Scientist: The surface this nanobody covers on ferredoxin is mostly loops, where exposed backbone and nonpolar side chains lie beside charged residues from nearby helices.

The target sequence: MAKYKIEHDRPGCIGCGACARACPENWEMAKDGKSKCKKTSISQEEYKCNKKAADGCPVNVIHIKDDKGKKII

The starting binder: EVQLVESGGGLVQPGGSLTLSCAASGSISSFEFLAWYRQAPGKKRELVAGIYSDGPLRYMDSVKGRFTISRDNAKNSVYLQMNSLRAEDTAVYYCAAFLFGDRPGHYWGQGTLVTVSS

Backbone model:
């Protein structure tokens, strides 16, 4: 059951790949040189990996909200 | 706080070569990603080449086979060898260093201009 929603400000992404290295299950590098996530609605079990991706983004373009819309990251 | 200073830019004819250097004011061995970006007038800054601390290299498709990134930790330096230069390679080239994980950070040089023209 989905517990969180990922919001990615992709235009601000600089393509360093930190998120894909932190959470390869949900983050990958696209052909345009920026990252993308595979799932934007994630479960509690998927949260830790995606939290690492968001926290590690050097330009802070990955955000996570809970199922009530509260911004967690 | 690390400072990055690029050098080696200049005017070169199509098909020519340049080596860009990036000197850091301190150790570069702790950065998870060292990279060259470029920005042409009116364009967004784009990743050209990068080295991850555990070894993997990244290149944008248009420079593969022509550009080579390297690093020298003893000299706190990053290099970009640019061969077979084309007009579309004209840009300001920036050296960048990144920390990932719990203490993310990014550091940029002021840039060095590369002009490829007849």
């Amino acid at each position: 059951m989905a517990k969180y929603k990922i919001e990615h400000d992709r235009p601000g992404c600089i393509g360093c790949g930190a998120c894909a290295r932190a959470c390869p299950e949900n983050w990958e590098m696209a052909k345009d040189g920026k990252s993308k996530c595979k799932k934007t609605s994630i479960s509690q079990e998927e949260y830790k990996c995606n939290k690492k991706a968001a926290d590690g983004c050097p330009v802070n373009v990955i955000h996570i909200k809970d199922d009530k819309g509260k911004k967690i990251i | 706080e690390v400072q990055l200073v690029e050098s080696g830019g200049g005017l070169v004819q199509p098909g020519g070569s340049l080596t860009l250097s990036c000197a850091a004011s301190g150790s570069i061995s702790s950065f998870e990603f060292l990279a060259w970006y470029r920005q042409a007038p009116g364009k967004k800054r784009e990743l050209v080449a990068g080295i991850y601390s555990d070894g993997p290299l990244r290149y944008m498709d248009s420079v593969k086979g022509r550009f080579t990134i390297s690093r020298d930790n003893a000299k706190n330096s990053v290099y970009l060898q640019m061969n077979s230069l084309r007009a579309e390679d004209t840009a300001v080239y920036y050296c960048a260093a990144f920390l990932f994980g719990d203490r993310p950070g990014h550091y940029w040089g002021q840039g060095t201009l590369v002009t490829v023209s007849s």

How do they meet?

Colleague: All structures and binding changes here are computed predictions, unconfirmed by measurement. Numbering runs sequentially along each chain, not by an antibody scheme. The binder's Tyr37, Arg58 and Tyr52 hydrogen-bond to the backbone of target Ile14, Gly15 and Cys16, respectively, and its Asp54 forms a salt bridge with target Arg21. CDR1 and CDR3 together cover target Ile14, Cys16, Ala18 and Pro58.

Scientist: Does Tyr52→Met/Gly101→Tyr in the binder sacrifice binding strength?

Colleague: Yes, predicted strength is sacrificed. Tyr52 in CDR2 bonds to the backbone of target Cys16 and leans on target Arg21, while Gly101 in CDR3 only grazes the surface. Methionine lacks both ring and hydroxyl, which may matter, but this design has no reliable pose to inspect.

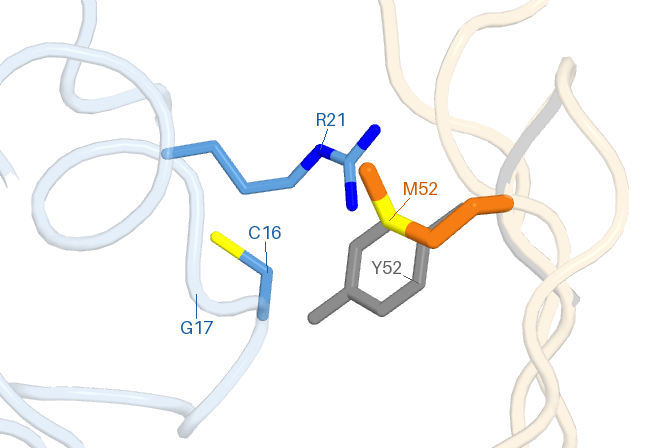
Tyr52→Met is overlaid on the earlier pose near target Cys16 and Arg21, with the old side chain gray, the new orange and target residues blue. Here and below, any dashes link polar atoms that lie close in one sampled model; only those that persist from model to model count as bonds in the text.

Scientist: Would Arg58→Ser/Pro104→Tyr be a gain or a loss for binding?

Colleague: A large predicted loss. Arg58 in CDR2 reaches the backbone of target Gly15, probably too far for serine. Pro104 in CDR3 skims target Asp55 through Pro58. The new placement is uncertain, and either swap could be responsible.

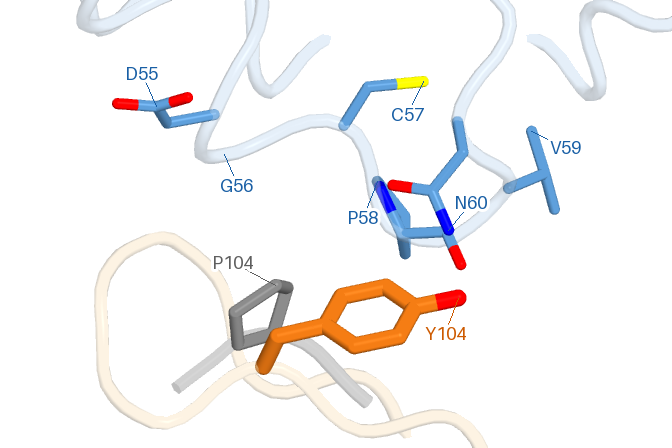
Pro104→Tyr is laid onto the earlier pose beside target Asp55 through Asn60.

Scientist: What's the likely effect of Phe33→Asn/Gly101→Leu?

Colleague: Likely a loss in binding, the predictions say. Phe33 in CDR1 rests against target Cys16, and polar asparagine may suit that spot poorly. Without a dependable structure, I can't rule out the added bulk of leucine.

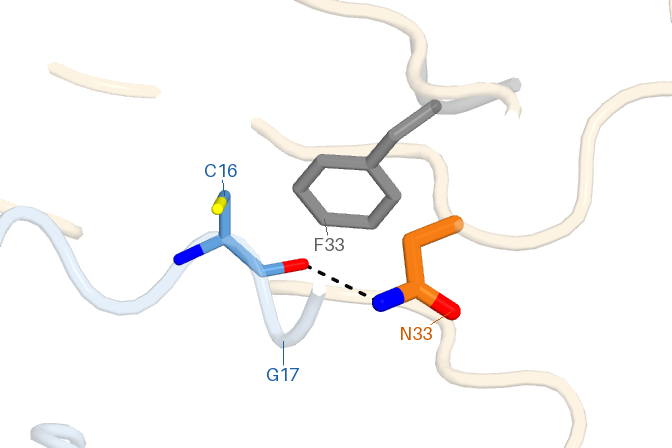
Phe33→Asn is shown with target Cys16 and Gly17.

Scientist: What's your verdict on Arg58→Asn/Phe100→Tyr: a help, a hindrance, or neither?

Colleague: A predicted hindrance, with no settled pose. Shorter asparagine may miss the backbone of target Gly15. Phe100 in CDR3 covers target Cys16 and Ala18, a nonpolar spot where an added hydroxyl could be costly to bury.

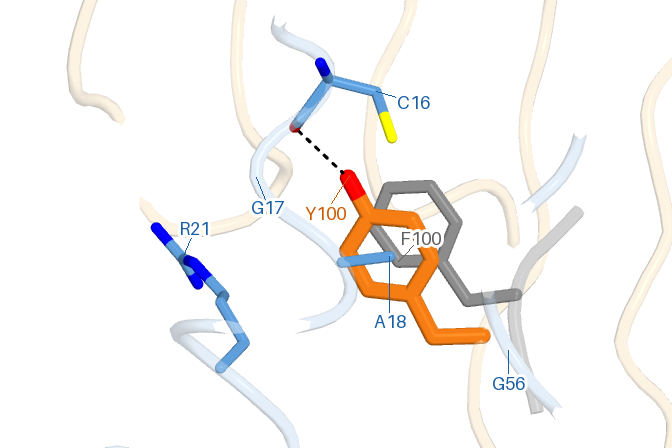
Phe100→Tyr appears near target Cys16, Ala18 and Arg21.

Scientist: If we swap in Phe100→Ile/Gly101→Arg, does the binder hold on any differently?

Colleague: Yes, it is expected to lose some hold. Isoleucine is nonpolar too, but its branched shape may not replace a flat ring against target Cys16 and Ala18. The geometry is unresolved, so arginine's part is unclear.

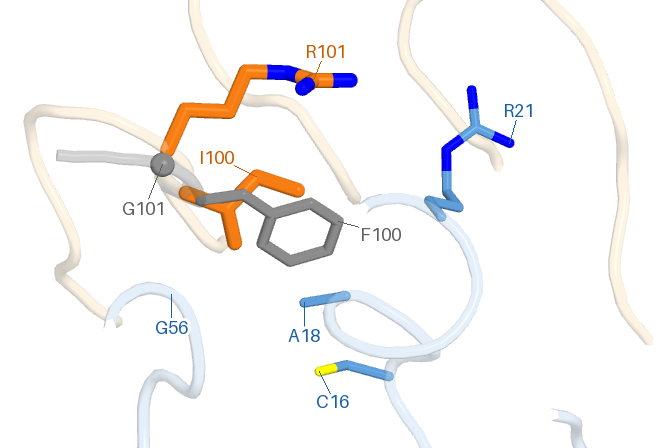
Phe100→Ile/Gly101→Arg is superimposed on the earlier pose by target Cys16, Ala18 and Gly56.

Scientist: Would Phe33→Ile/Gly101→Arg likely compromise the hold?

Colleague: Unlikely; the modelled hold stays about the same, and the start remains the running best. Ile33 meets target Gly17 and Ala18 instead of Cys16, and binder Phe100 reaches target Ala22. The hydrogen bond to target Cys16 passes from binder Tyr52 to Tyr37. Arg101 makes no lasting contact and seems tolerated, which casts suspicion on Phe100→Ile in the previous design.

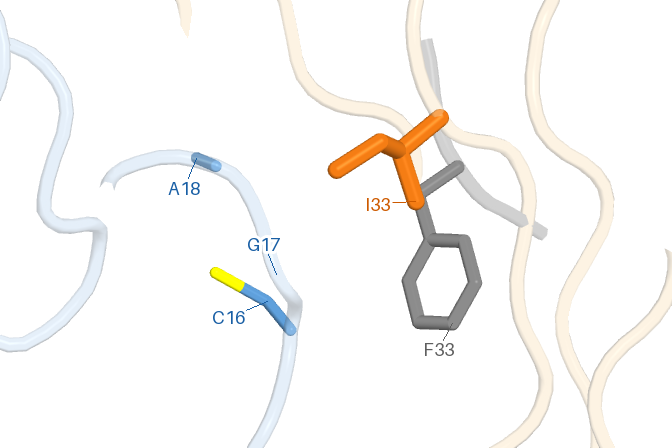
Phe33→Ile is shown beside target Cys16, Gly17 and Ala18.

Scientist: Does Gly101→Ser/Pro104→Tyr sacrifice binding strength?

Colleague: No, predicted strength is preserved. The old residues only brush the target and the new ones make no steady contact, while binder Arg103 gains packing and a salt bridge with target Asp55. That brings no net advance, so the pair isn't kept.

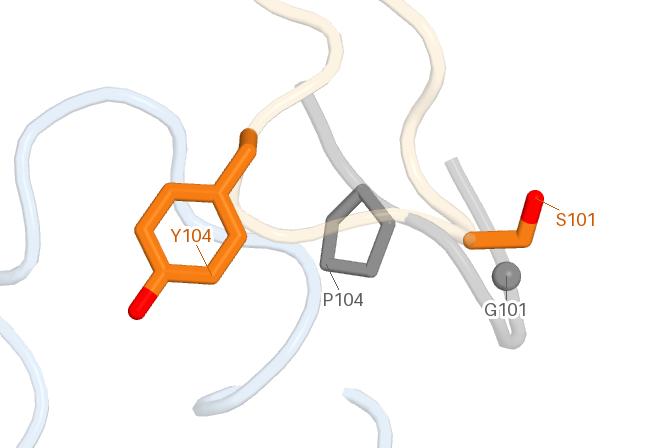
Gly101→Ser/Pro104→Tyr is shown with the old binder laid onto the new pose and no target residue close enough to draw.

Scientist: Would Tyr52→Asp/Arg58→Tyr be a gain or a loss?

Colleague: A computed loss. Both CDR2 side chains that bond to the backbone of target Gly15 and Cys16 are replaced. Aspartate may be too short, and tyrosine too rigid to mimic arginine, though no trustworthy pose confirms this.

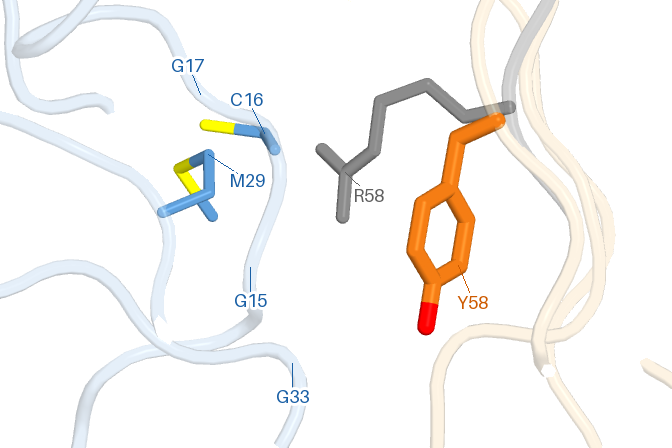
Arg58→Tyr is overlaid on the earlier pose near target Gly15, Cys16 and Met29.

Scientist: What's the likely effect of Gly101→His/His106→Leu?

Colleague: Likely a large gain in predicted binding, making this the running best. His101 grazes target Asp55 and Gly56, just as glycine does. In CDR3, His106 sits against target Pro58, whereas leucine lightly touches target Ile14, Pro58 and Val59. A nonpolar residue may suit that patch better, but such faint contacts don't explain the size of the gain, and neither swap can take sole credit.

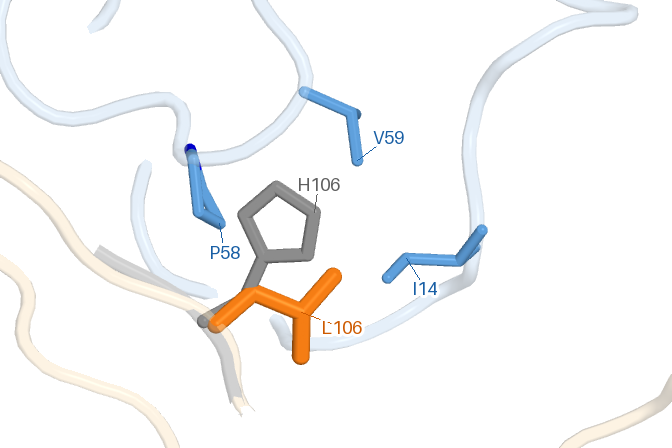
His106→Leu appears with target Ile14, Pro58 and Val59.

Scientist: Building on that, is Pro104→Tyr/Leu106→Ala a help, a hindrance, or neither?

Colleague: A predicted help, and both swaps join the running best. Ala106 settles against target Pro58, while position 104 trades packing on target Gly56 for light contact with target Pro58 and Asn60. The binder's Arg58 gains a bond to the backbone of target Cys16, Phe100 reaches target Pro58, and Arg103 meets target Asp55, though Phe98 leaves target Cys16. Perhaps the pair lets CDR3 seat more closely.

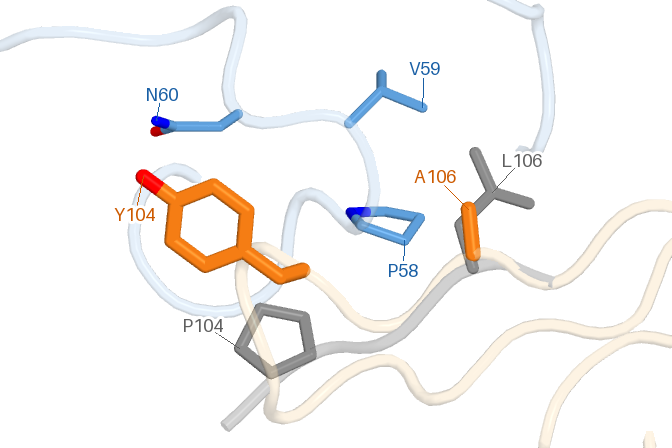
Pro104→Tyr/Leu106→Ala is shown by target Pro58, Val59 and Asn60, with the old binder laid onto the new pose.

Scientist: If we swap in Arg103→Tyr/Gly105→Ala, does the binder hold on any differently?

Colleague: Yes, it loses much of its predicted hold and has no clear placement. In CDR3, Arg103 lies against target Asp55 and Asn60, and Gly105 bonds backbone to backbone with target Pro58. Tyrosine removes a positive charge beside an acid, and even alanine's methyl might disturb a close backbone approach.

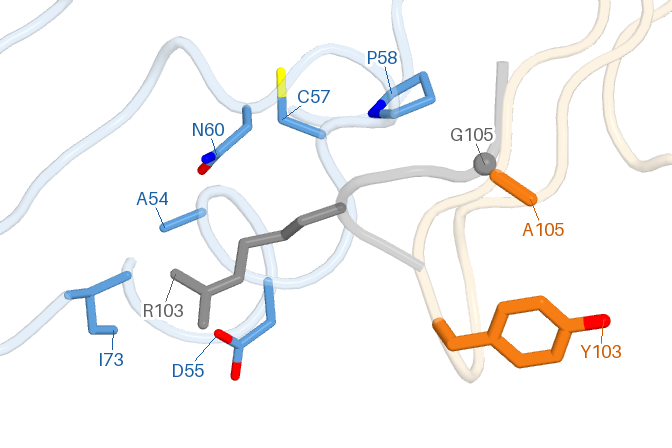
Arg103→Tyr/Gly105→Ala is laid onto the earlier pose near target Asp55, Pro58 and Asn60.

Scientist: Would Phe98→Val/Gly105→Lys likely compromise the hold?

Colleague: Yes, severely, according to the predictions. Phe98 in CDR3 spans target Ile14 and Pro58, but the smaller valine reaches only the proline. Lys105 lacks glycine's backbone bond to that proline, binder Ala106 comes off it too, and binder Arg103 leaves target Asn60. The loop seems to loosen, through either swap or both.

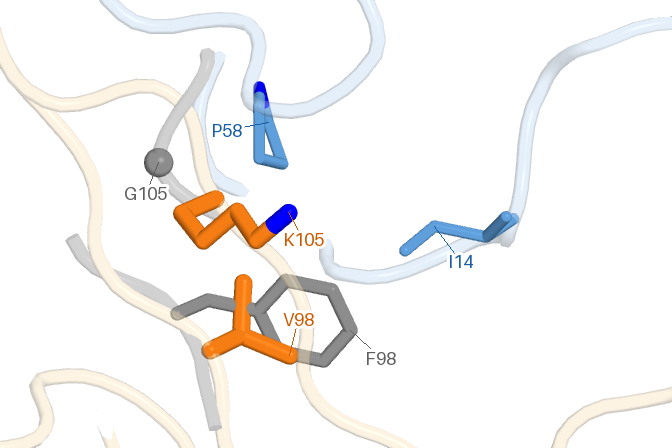
Phe98→Val/Gly105→Lys is shown with target Ile14 and Pro58.

Scientist: Does Phe98→Tyr/Arg103→Tyr sacrifice binding strength?

Colleague: Yes, a great deal of predicted strength. No convincing pose emerges, so I can only infer why. A hydroxyl at position 98 may be unwelcome by nonpolar target Ile14 and Pro58, and the arginine beside target Asp55 is again missing.

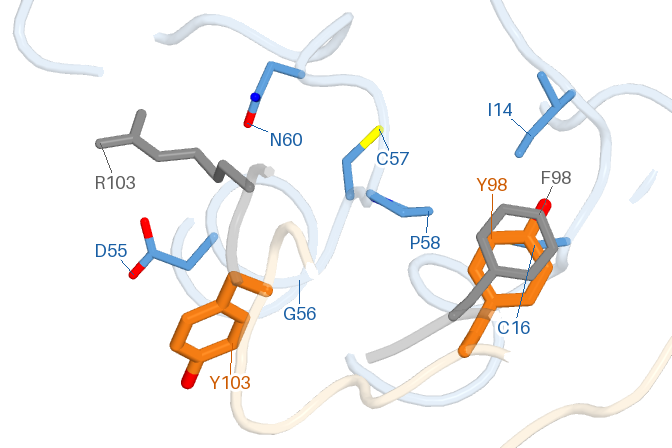
Phe98→Tyr/Arg103→Tyr appears among target Ile14, Asp55, Pro58 and Asn60.

Scientist: Would Phe100→Tyr/Arg103→Lys be a gain or a loss?

Colleague: A large computed loss, with the new contacts undetermined. Phe100 now covers target Cys16, Ala18 and Pro58, and tyrosine there again accompanies a decline. Lysine keeps the charge but lacks arginine's broad, flat tip, which may matter against target Asp55 and Asn60. Chemical similarity is no guarantee of fit.

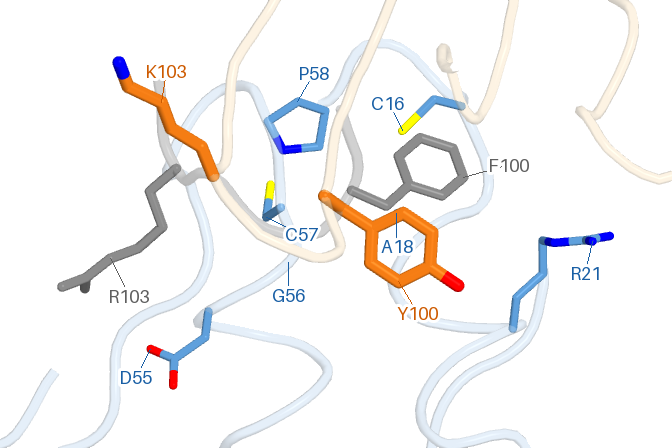
Phe100→Tyr/Arg103→Lys is overlaid on the earlier pose near target Cys16, Ala18, Asp55 and Pro58.

Scientist: What's the likely effect of Tyr52→Glu/Asp102→Leu?

Colleague: Likely a steep loss in modelled binding. Glutamate might pair with target Arg21, but it offers neither tyrosine's ring nor its hydroxyl for the backbone of target Cys16. Asp102 in CDR3 only skims target Asp55, Cys57 and Pro58, yet could help shape the loop. The pose is too uncertain to decide.

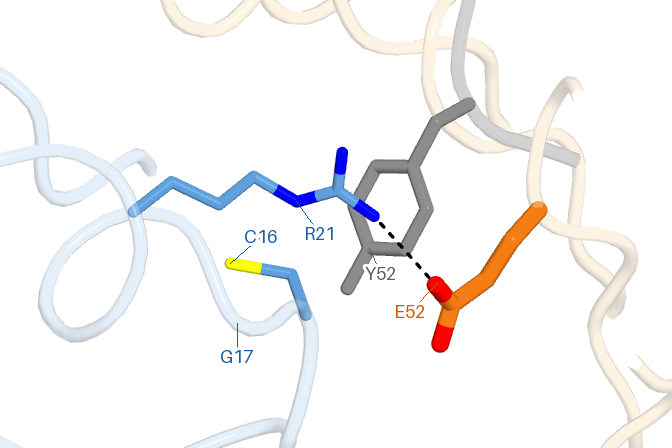
Tyr52→Glu is shown beside target Cys16, Gly17 and Arg21.

Scientist: Could you give me your verdict on Glu32→Asp/Phe98→Leu: help, hindrance, or neither?

Colleague: A predicted help, and this becomes the running best. Leu98 keeps target Ile14 and Pro58 and adds target Cys16. Longer than valine and more pliable than a ring, leucine may fit this patch better. Position 32 in CDR1 has no steady target contact either way, though an indirect contribution remains possible.

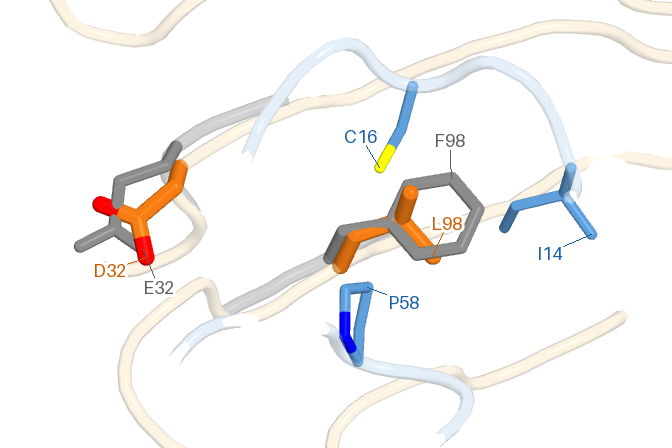
Glu32→Asp/Phe98→Leu appears with target Ile14, Cys16 and Pro58.

Scientist: If we swap in Leu98→Phe/Arg103→Asn, does the binder hold on any differently?

Colleague: Yes, its expected hold falls sharply. Phe98 gives up target Cys16. Arg103 lies against target Asp55 and Asn60 and shares a backbone bond with the latter, and asparagine keeps none of this. Binder Gly105 and Ala106 also lose their backbone bonds to target Pro58, although binder Arg58 picks up target Met29. The drop exceeds the previous gain, suggesting that arginine helps seat this whole stretch.

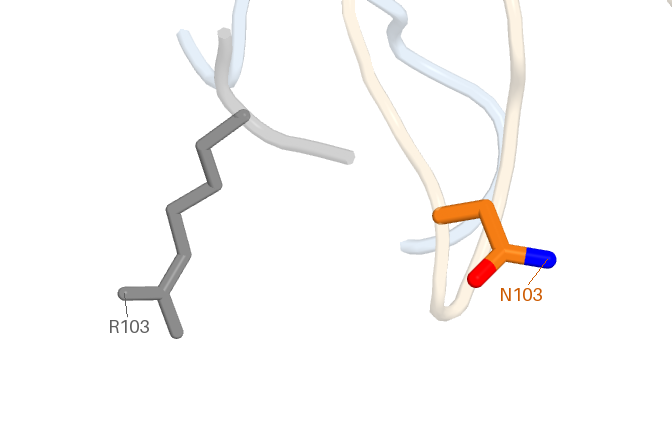
Arg103→Asn is shown with the old binder laid onto the new pose and no target residue near enough to draw.

Scientist: Would Leu99→Tyr/Asp102→Tyr likely compromise the hold?

Colleague: Yes, the predicted hold is compromised. Both CDR3 positions merely brush the target around Pro58, before and after, and binder Tyr104 even gains packing on target Asn60. The contacts don't explain this loss.

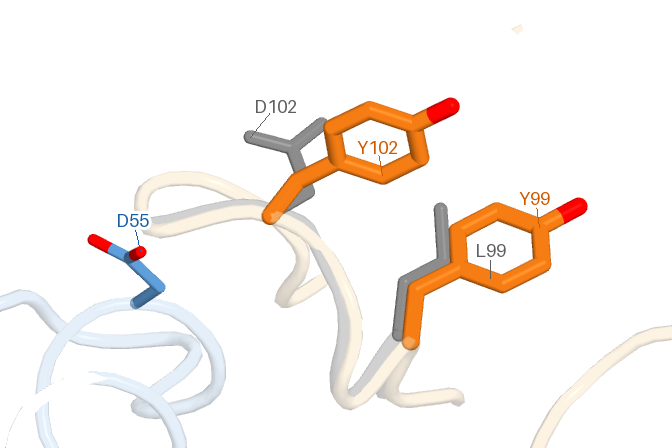
Leu99→Tyr/Asp102→Tyr is shown with target Asp55.

Scientist: Does Arg103→Gly/Tyr104→Phe sacrifice binding strength?

Colleague: Yes, computed strength drops. Gly103 forms a backbone bond with target Cys57 in place of arginine's contacts with target Asp55 and Asn60. Phe104, lacking the hydroxyl, loses tyrosine's hydrogen bond to target Asn60 and just grazes target Pro58. Binder Ala106 also loses its bond and packing with that proline. Either swap could contribute.

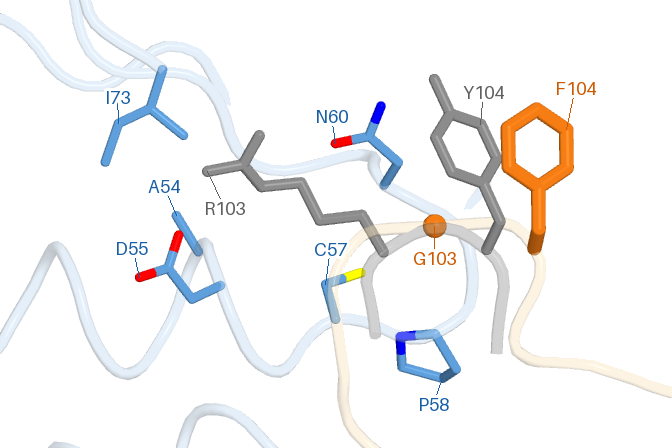
Arg103→Gly/Tyr104→Phe appears near target Asp55, Cys57, Pro58 and Asn60.

Scientist: Which design ranks highest overall?

Colleague: The one carrying Glu32→Asp/Phe98→Leu/Gly101→His/Pro104→Tyr/His106→Ala relative to the start. It is predicted to bind far better, with a confidently modelled interface.

Its sequence: EVQLVESGGGLVQPGGSLTLSCAASGSISSFDFLAWYRQAPGKKRELVAGIYSDGPLRYMDSVKGRFTISRDNAKNSVYLQMNSLRAEDTAVYYCAALLFHDRYGAYWGQGTLVTVSS

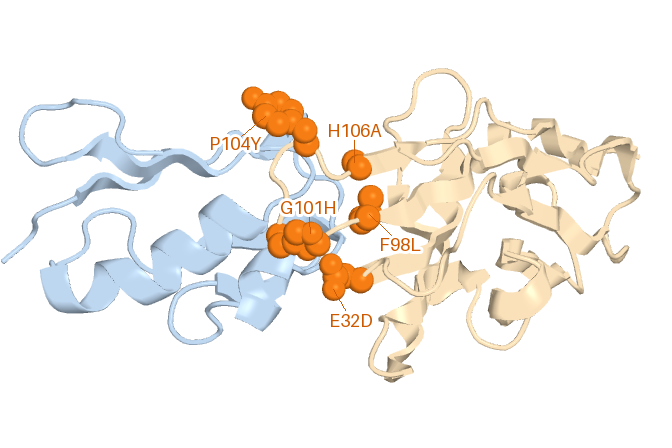
The whole complex shows the target in pale blue and the binder in pale orange, with side chains that differ from the start as orange spheres.

Scientist: So what does this target want from a binder?

Colleague: The predictions favor nonpolar cover over target Ile14, Cys16, Ala18 and Pro58, supplied by the binder's Phe33, Leu98, Phe100, Ala106 and Trp108. They also favor long hydrogen-bonding side chains, the binder's Tyr37, Tyr52 and Arg58, along the backbone of target Ile14 through Cys16, with binder Asp54 facing target Arg21. In CDR3, they prefer Arg103 against target Asp55 and Asn60, Tyr104 bonding to that asparagine, and small Gly105 and Ala106 bringing their backbone up to target Pro58.

Because the swaps come in pairs, single-position lessons are inferences. Still, the predictions weigh against replacing the binder's Tyr52, Arg58, Phe100 or Arg103, putting polar groups at its positions 33 or 98, shrinking 98 to valine, or adding any side chain at 105.